Mutating an antibody Fv against a HIT domain-containing protein

The binder covers a largely helical surface, with a few loop residues, on a HIT domain-containing protein from Pseudomonadaceae. The target sequence may represent only one domain. All structures and binding effects here come from computer modelling, and none has been measured.

Target: MSARTIYSGKHIVISHCRDCDIPGYMIISLKRKIFKLEELSSTESAELMKGLAFTERALNTLFSPEKIYIMRISELNHELHFHVFPRYASVTKLYLAEHNERIIDGPFFFSWTRKKFSSSQPEPTQEVLNAQSILTETLNSYFSQSL

Starting Fv: VH: EVKLEESGGGLVQPGGSMKLSCAASGFGFNLFVMDWVRQSPEKGLEWVAEIDSFLNGGAIHYAESVKGRFTVSRDDSKSSVYLQMNSLRAEDTGIYYCSGIKFQYWGQGTLVTVSA VL: QVVLTQSPGIMSASPGEKVTITCSASSSVSSVYWFQQKPGTSPKLWIYSTSTLASGVPARFRGSGSGTSYSLTISRMEAEDAATYYCQQKTNGIWTFGGGTKLEIK

The two are predicted to dock like this:
């Protein structure tokens, strides 16, 4: 059991990102080793979509981010997985100040944030652990009610 | 187990001041927005003030009826939120609740009575 | 600034009856929250984001609505549902509550 696991379902695993310490930044992956969306079964597709919707709901309910970015990139890990990335107001303010900008460039914001808040330690920060704990409780409740 | 416990209520004269405290335990307090809500028989539930977490820059909002007279603050190291109430009026009388994580958790309330 | 008007202020229902409580907003809002409160206790979050039941809320409860018109429905009244229900919304950083609906069991 990984120290960053938030929820483990029948087909999916939801984990906190290992490389970035933004609290609530989640990765959704499949238990089965697959690489393409077309390889998903019907039950895997349904659970994955619930995972995307429920993580979005949990972030909005618990932390009120300004935006949530949902992305598939796969440059380093080729197995199918999705990033669920919260953009918080405090991080937005820092970004705009550092770049002397009036608007957000989403892709650049994402890459900049990952570097700015990159994990320097193998163990999660206390803020990440606190976020993981409440997200686990919340997602267990959501999945339980959706049966 | 999540617990919120308000304290500091009591009897105060109009024009006086009072500071309420809310001690939190059982959750990662510093990540979450905290609110003060009051209740009276005349007005029912009335939202008073909100202070957000560091994730959202500690943003503060007040109900119009208390703006300029009340100050909300938080101390994440003590897992506590506070409500400093100045220039109190009879209409501020009620039970004051601390609420957390967008109203998912509530304390038991502390009674504030503003009366001559 | 947004005023929420709940209707009715007080009502009674027999066990098994369908109950509908309304919450009307003075201007369009994005969603409402609902709270249940029993005498001598703190409010409980009951429904959030208009239609999502809070943890532990019985499936007989339903929230619905949009714009200026929202409702809480109980498909079949039970004695334990007798309570006061408040709606709430947030606009421009400001939360406001409705005046409450006291629901009694006949």
């Amino acid at each position: 059991m990984s120290a960053r696991t938030i929820y483990s379902g029948k087909h999916i695993v939801i984990s906190h990102c290992r490389d970035c310490d933004i609290p609530g930044y989640m990765i959704i992956s499949l238990k089965r080793k697959i690489f393409k969306l077309e390889e998903l079964s019907s039950t895997e597709s349904a659970e994955l979509m619930k995972g995307l919707a429920f993580t979005e709901r949990a972030l909005n309910t618990l932390f009120s981010p300004e935006k949530i970015y949902i992305m598939r990139i796969s440059e380093l890990n080729h197995e199918l997985h999705f990033h669920v990335f919260p953009r918080y107001a405090s991080v937005t303010k820092l970004y705009l100040a550092e770049h002397n900008e009036r608007i957000i460039d989403g892709p650049f914001f994402f890459s900049w944030t990952r570097k700015k808040f990159s994990s320097s330690q193998p163990e999660p920060t206390q803020e990440v652990l606190n976020a993981q704990s409440i997200l686990t409780e919340t997602l267990n409740s959501y999945f339980s009610q959706s049966l | 187990e999540v617990k919120l416990e308000e304290s500091g209520g009591g009897l105060v004269q109009p024009g006086g001041s009072m500071k309420l405290s809310c001690a939190a335990s059982g959750f990662g307090f510093n990540l979450f927005v905290m609110d003060w809500v009051r209740q009276s028989p005349e007005k029912g539930l009335e939202w008073v003030a909100e202070i957000d977490s560091f994730l959202n820059g500690g943003a503060i909002h007040y109900a119009e009826s208390v703006k300029g007279r009340f100050t909300v603050s938080r101390d994440d190291s003590k897992s506590s939120v506070y409500l400093q109430m100045n220039s109190l009026r009879a209409e501020d009388t009620g039970i004051y609740y601390c609420s957390g994580i967008k109203f998912q958790y509530w304390g038991q309330g502390t009674l504030v009575t503003v009366s001559a | 600034q947004v005023v929420l008007t709940q209707s009715p202020g007080i009502m009674s229902a027999s066990p098994g009856e369908k109950v509908t409580i309304t919450c009307s907003a003075s201007s369009s809002v994005s969603s409402v929250y609902w709270f249940q409160q029993k005498p001598g206790t703190s409010p409980k979050l009951w429904i959030y984001s208009t239609s999502t039941l809070a943890s532990g809320v019985p499936a007989r409860f339903r929230g619905s609505g949009s714009g200026t018109s929202y409702s809480l429905t109980i498909s079949r009244m039970e004695a334990e549902d007798a309570a006061t229900y408040y709606c709430q919304q947030k606009t421009n950083g400001i939360w406001t509550f409705g005046g409450g609906t006291k629901l009694e069991i006949k």

Numbering runs sequentially along each chain shown, with no antibody numbering scheme. The starting Fv is the first running best.

Trial 1. Which direction does predicted binding move with L to Y at heavy-chain position 55 and S to Y at light-chain position 55? Result: Sharply downward. Heavy-chain L55, in CDR-H2, nestles against target P23, F63 and Y88 while its backbone hydrogen-bonds to S90. Light-chain S55, in CDR-L2, only grazes target S141 and Q145. The variant has no reliable pose. The leucine's site may be particular about shape, although either tyrosine could be responsible.

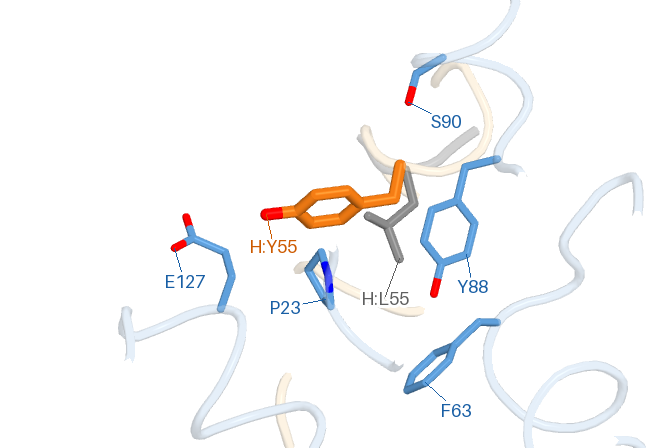
Heavy-chain L to Y at position 55 near target P23, F63, Y88 and S90, with the old side chain gray, the new one orange and target residues blue. In every panel, a dashed line is a polar contact in that particular model; the discussion ignores those that don't recur across predictions.

Trial 2. With N to S at heavy-chain position 30 and G to V at heavy-chain position 57, does predicted binding retain, exceed or fall short of that of the running best? Result: It exceeds it. In CDR-H2, V57 rests against target S90, which glycine hardly reached. In CDR-H1, S30 keeps the asparagine's faint contact with target E127 but not with N130. Heavy-chain F54 loses its backbone hydrogen bond to target S90. The added packing plausibly outweighs that loss, though neither mutation is tested alone. Both are carried forward.

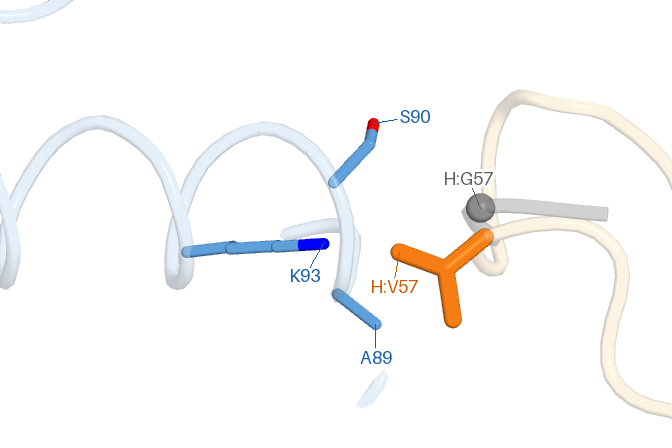
Heavy-chain G to V at position 57, with target A89, S90 and K93.

Trial 3. Would F to D at heavy-chain position 32, with Y to V at heavy-chain position 105, bind better or worse than the running best? Result: Far worse, by prediction. F32 in CDR-H1 lies against target F63 and I134, whereas Y105 in CDR-H3 only brushes I134 and E137. The model cannot place the variant with confidence. Putting a carboxylate against two hydrophobic side chains is the likelier cause. The pair is dropped.

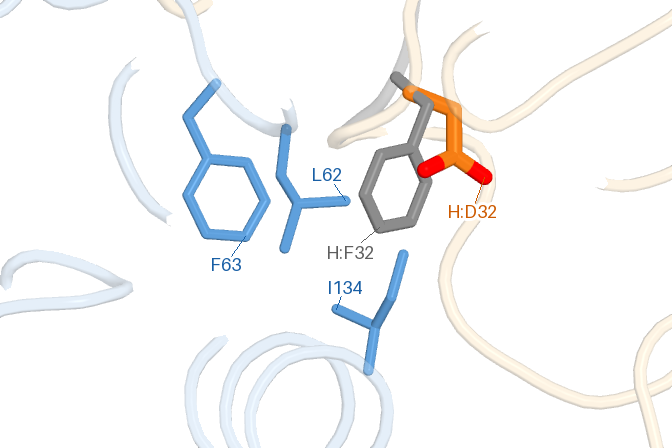
Heavy-chain F to D at position 32, with target L62, F63 and I134.

Trial 4. Are G to A at heavy-chain position 28 and K to L at heavy-chain position 102 likely to hurt the interaction? Result: Yes, the prediction is that they hurt it badly. K102 in CDR-H3 hydrogen-bonds to target S64 and the N60 backbone, and leans on T61. G28 in CDR-H1 skims target N130. No dependable pose emerges. Leucine's side chain cannot make those hydrogen bonds, which may explain the loss, but the glycine could also matter to its loop's shape. Neither mutation is kept.

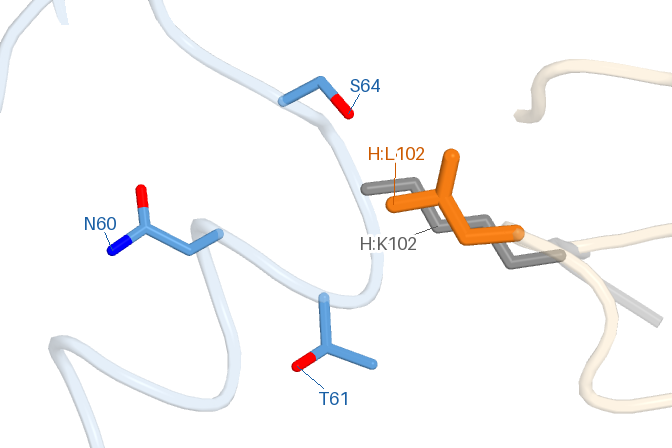
Heavy-chain K to L at position 102, with target N60, T61 and S64.

Trial 5. Which way does predicted binding move with F to M at heavy-chain position 54 and T to S at light-chain position 52? Result: Steeply downward. Heavy-chain F54 in CDR-H2 sits against target E127, and light-chain T52 in CDR-L2 lightly touches R57, Y142 and Q145. The variant's placement is uncertain. A flexible methionine may be a poor substitute for the rigid ring, but these few contacts do not account for so large a fall. The running best stands.

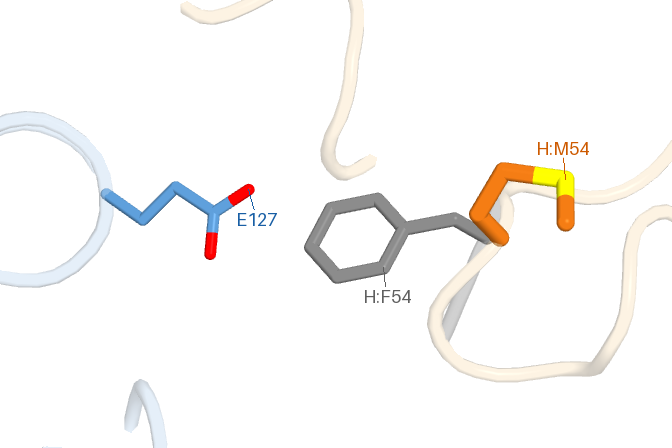
Heavy-chain F to M at position 54, with target E127.

Trial 6. Does a variant with I to S at heavy-chain position 101 and T to Q at light-chain position 52 retain, exceed or fall short of the running best's predicted binding? Result: It roughly retains it. The longer light-chain Q52 forms a hydrogen bond to target R57. In CDR-H3, S101 still grazes target L62 but no longer reaches I134, and heavy-chain L31 loses contact with target E127. Gains and losses may cancel, or each may matter little. Neither mutation is carried forward.

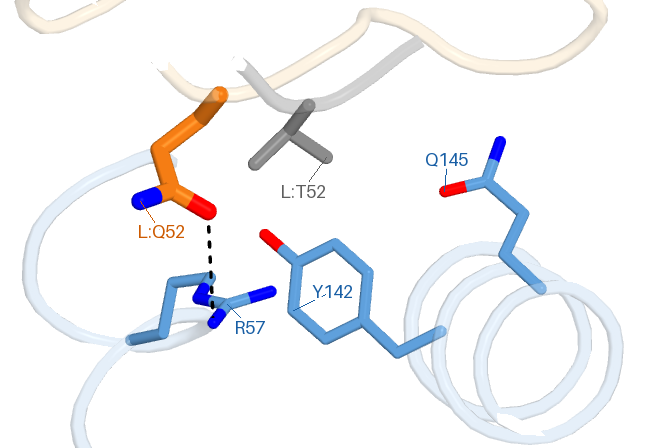
Light-chain T to Q at position 52, with target R57, Y142 and Q145.

Trial 7. Would L to I at both heavy-chain positions 31 and 55 bind better or worse than the running best? Result: Much worse, as modelled. L31 in CDR-H1 contacts target P23, F63, E127, N130 and A131, and L55 shares P23 and F63 with it. The variant yields no trustworthy pose. Isoleucine is similarly hydrophobic but branches closer to the backbone, so shape probably matters at one or both sites. The leucines stay.

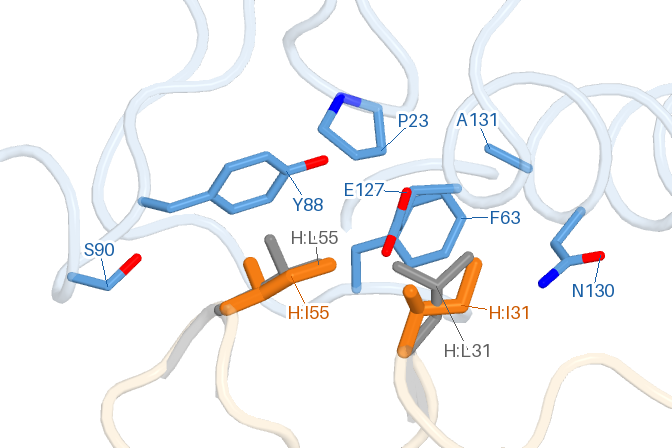
Heavy-chain L to I at positions 31 and 55, with target P23, F63, Y88, S90, E127, N130 and A131.

Trial 8. Is the interaction likely to suffer from G to R at heavy-chain position 28 and F to G at heavy-chain position 32? Result: Yes, severely, according to the prediction. Glycine removes the ring that covers target F63 and I134, while arginine adds bulk near target N130. The model again finds no convincing pose. Together with trial 3, this suggests that position 32 needs hydrophobic bulk, although both variants that change G28 also fare badly. The pair is discarded.

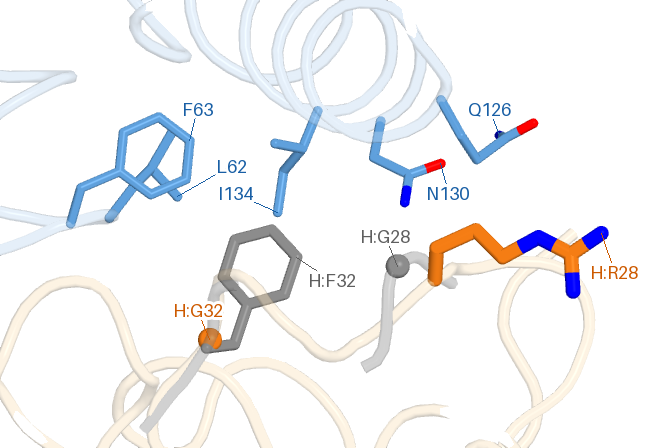
Heavy-chain F to G at position 32 and G to R at position 28, with target L62, F63, N130 and I134.

Trial 9. Where does predicted binding go with V to A at heavy-chain position 57 and Y to F at light-chain position 48? Result: Upward. Heavy-chain A57 keeps contact with target S90 and adds K93, and heavy-chain F54 regains its backbone hydrogen bond to S90. A small side chain may let CDR-H2 settle more closely. In the light-chain framework, Y48 lay against target T61 and hydrogen-bonded to Y142, while F48, lacking the hydroxyl, only brushes both. That bond appears dispensable, though the credit cannot be divided. Both mutations join the running best.

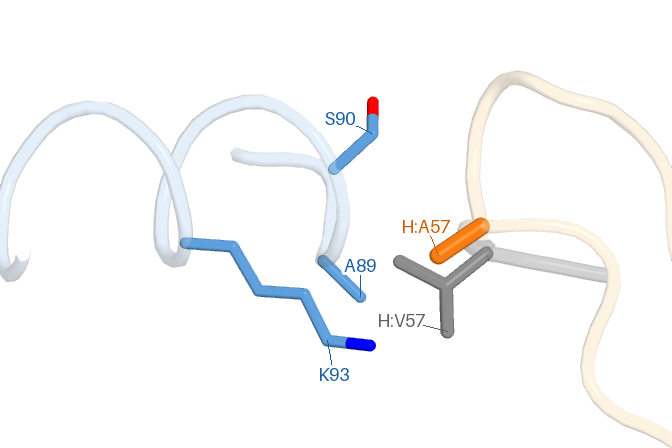
Heavy-chain V to A at position 57, with target A89, S90 and K93.

Trial 10. With V to K at heavy-chain position 33 and F to Y at light-chain position 48, does predicted binding retain, exceed or fall short of the running best's? Result: It falls far short. Heavy-chain V33 in CDR-H1 has no consistent target contact, and light-chain F48 touches target T61 and Y142 only lightly. The variant cannot be docked reliably. Earlier designs accommodated Y48, so the new lysine may be unsuited to these particular surroundings, but the contacts do not settle it. Neither mutation is kept.

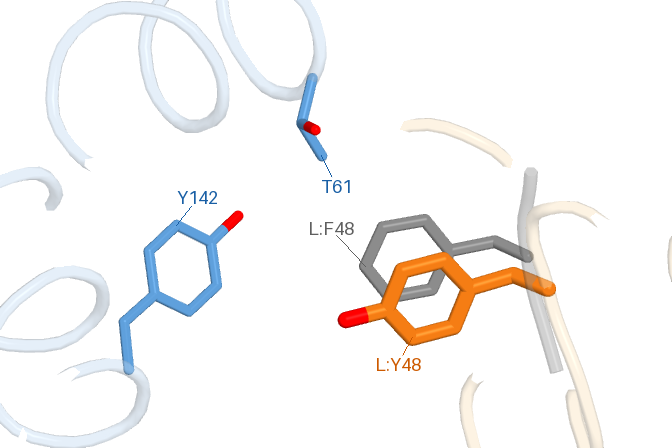
Light-chain F to Y at position 48, with target T61 and Y142.

Trial 11. Would K to D at heavy-chain position 102, with Y to Q at heavy-chain position 105, bind better or worse than the running best? Result: Worse, in the model. D102 rests on target T61 but makes neither of the lysine's hydrogen bonds, to S64 and the N60 backbone. Q105 loses the tyrosine's slight contact with target E137. Heavy-chain N56 gains contact with target A89, apparently too little to compensate. As in trial 4, leaving S64 without this partner may be costly. The running best is unchanged.

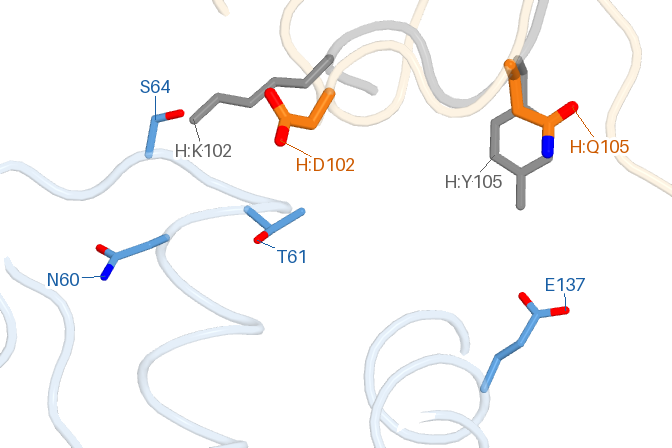
Heavy-chain K to D at position 102 and Y to Q at position 105, with target N60, T61, S64 and E137.

Trial 12. Are V to K at heavy-chain position 33 and K to T at heavy-chain position 102 likely to hurt the interaction? Result: No, they are predicted to help. K33 takes over the hydrogen bond to target S64, while T102 bonds to the T61 backbone instead of N60. Heavy-chain N56 also gains contact with target A89. The mutations seem to depend on each other: trials 4 and 11 remove the lysine without a replacement, and trial 10 may crowd two positive charges near S64. Both are carried forward.

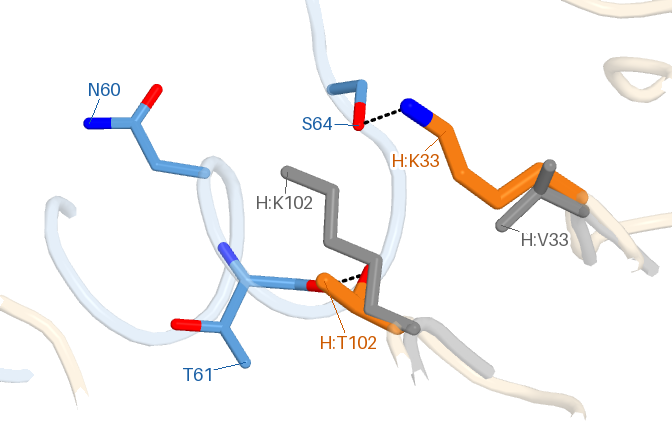
Heavy-chain K to T at position 102 and V to K at position 33, with target N60, T61 and S64.

Trial 13. Which direction does predicted binding take with S to D at light-chain position 31 and T to V at light-chain position 52? Result: Upward. Position 31, in CDR-L1, makes no lasting target contact with either residue. Position 52 lies against target R57 before and after. Valine may suit the arginine's hydrocarbon stem, or aspartate may act electrostatically from a distance, but the unchanged contacts leave the gain unexplained. Both mutations are kept.

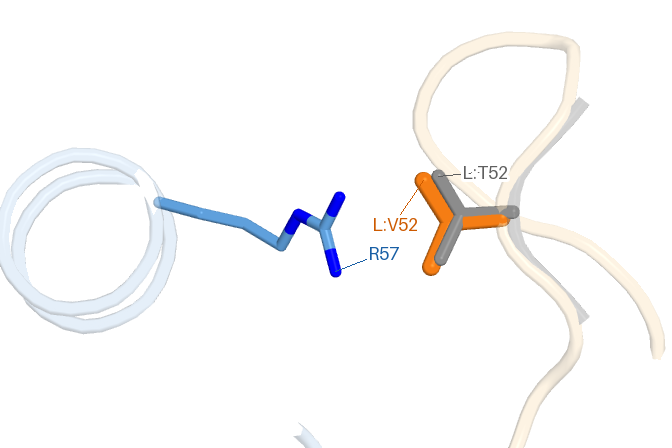
Light-chain T to V at position 52, with target R57.

Trial 14. Does I to R at heavy-chain position 101, with S to N at light-chain position 51, retain, exceed or fall short of the running best's predicted binding? Result: It falls short by a wide margin. Heavy-chain I101 merely grazes target L62, whereas R101 presses against it, forms a salt bridge with E137 and hydrogen-bonds to T138. Light-chain position 51, in CDR-L2, has no regular target contact either way. The added contacts do not explain the loss; partly burying a large charged group may cost more than they repay. The pair is dropped.

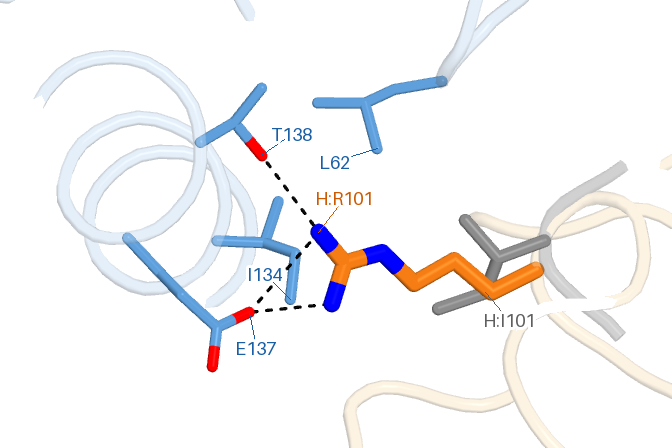
Heavy-chain I to R at position 101, with target L62, I134, E137 and T138.

Trial 15. Would I to R at heavy-chain position 101, with F to Y at light-chain position 48, bind better or worse than the running best? Result: Far worse, by prediction. Heavy-chain R101 makes the same bonds to target E137 and T138 and lies against L62 and I134. Light-chain F48, by now resting on target R57 and Y142, gives way to a tyrosine that contacts T61 instead, and light-chain V52 loses R57. Arginine is common to this trial and the previous one, making it the main suspect, though the tyrosine may contribute. Neither is kept.

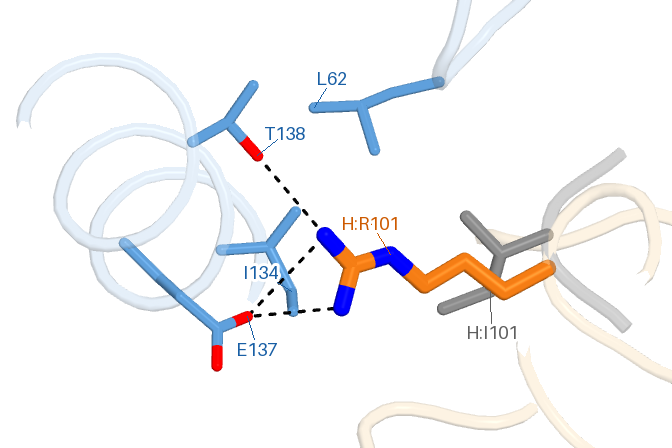
Heavy-chain I to R at position 101, with target L62, I134, E137 and T138.

The overall best is the design from trial 13, which has a confidently modelled interface and is predicted to bind far better than the start. It carries heavy-chain S30, K33, A57 and T102, and light-chain D31, F48 and V52.

Final Fv: VH: EVKLEESGGGLVQPGGSMKLSCAASGFGFSLFKMDWVRQSPEKGLEWVAEIDSFLNAGAIHYAESVKGRFTVSRDDSKSSVYLQMNSLRAEDTGIYYCSGITFQYWGQGTLVTVSA VL: QVVLTQSPGIMSASPGEKVTITCSASSSVSDVYWFQQKPGTSPKLWIFSTSVLASGVPARFRGSGSGTSYSLTISRMEAEDAATYYCQQKTNGIWTFGGGTKLEIK

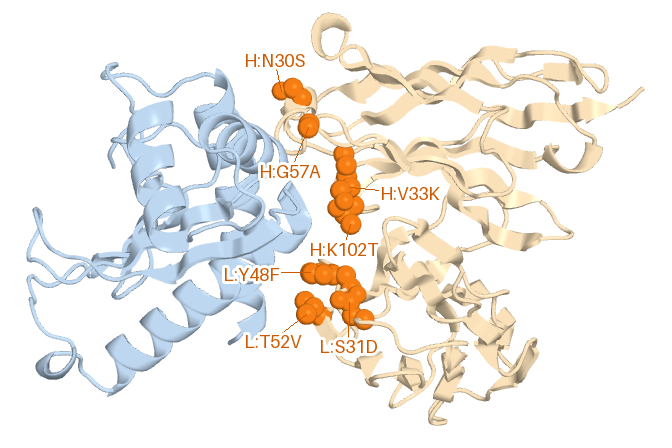
The whole final complex, with the target pale blue, the binder pale orange and side chains that differ from the start as orange spheres.

The predictions favor a hydrophobic core around target F63, supplied by heavy-chain L31, F32 and L55, which between them also cover target P23, L62, Y88 and I134. They favor keeping heavy-chain F54 against target E127, a small residue at heavy-chain 57, and the CDR-H2 hydrogen bonds from F54 and L55 to target S90 and from N56 to the target backbone. Target S64 appears to want a single lysine partner, best supplied by heavy-chain K33 with a small, polar T102 bonding to the target T61 backbone. At the edge, the favored design sets nonpolar light-chain F48 and V52 against target R57, with F48 also covering Y142.

Because the mutations come in pairs, the cautions are inferences. The predictions argue against reshaping the core leucines, removing or charging the ring at heavy-chain 32, replacing heavy-chain G28, placing lysines at both heavy-chain 33 and 102, and putting arginine at heavy-chain 101, despite its salt bridge.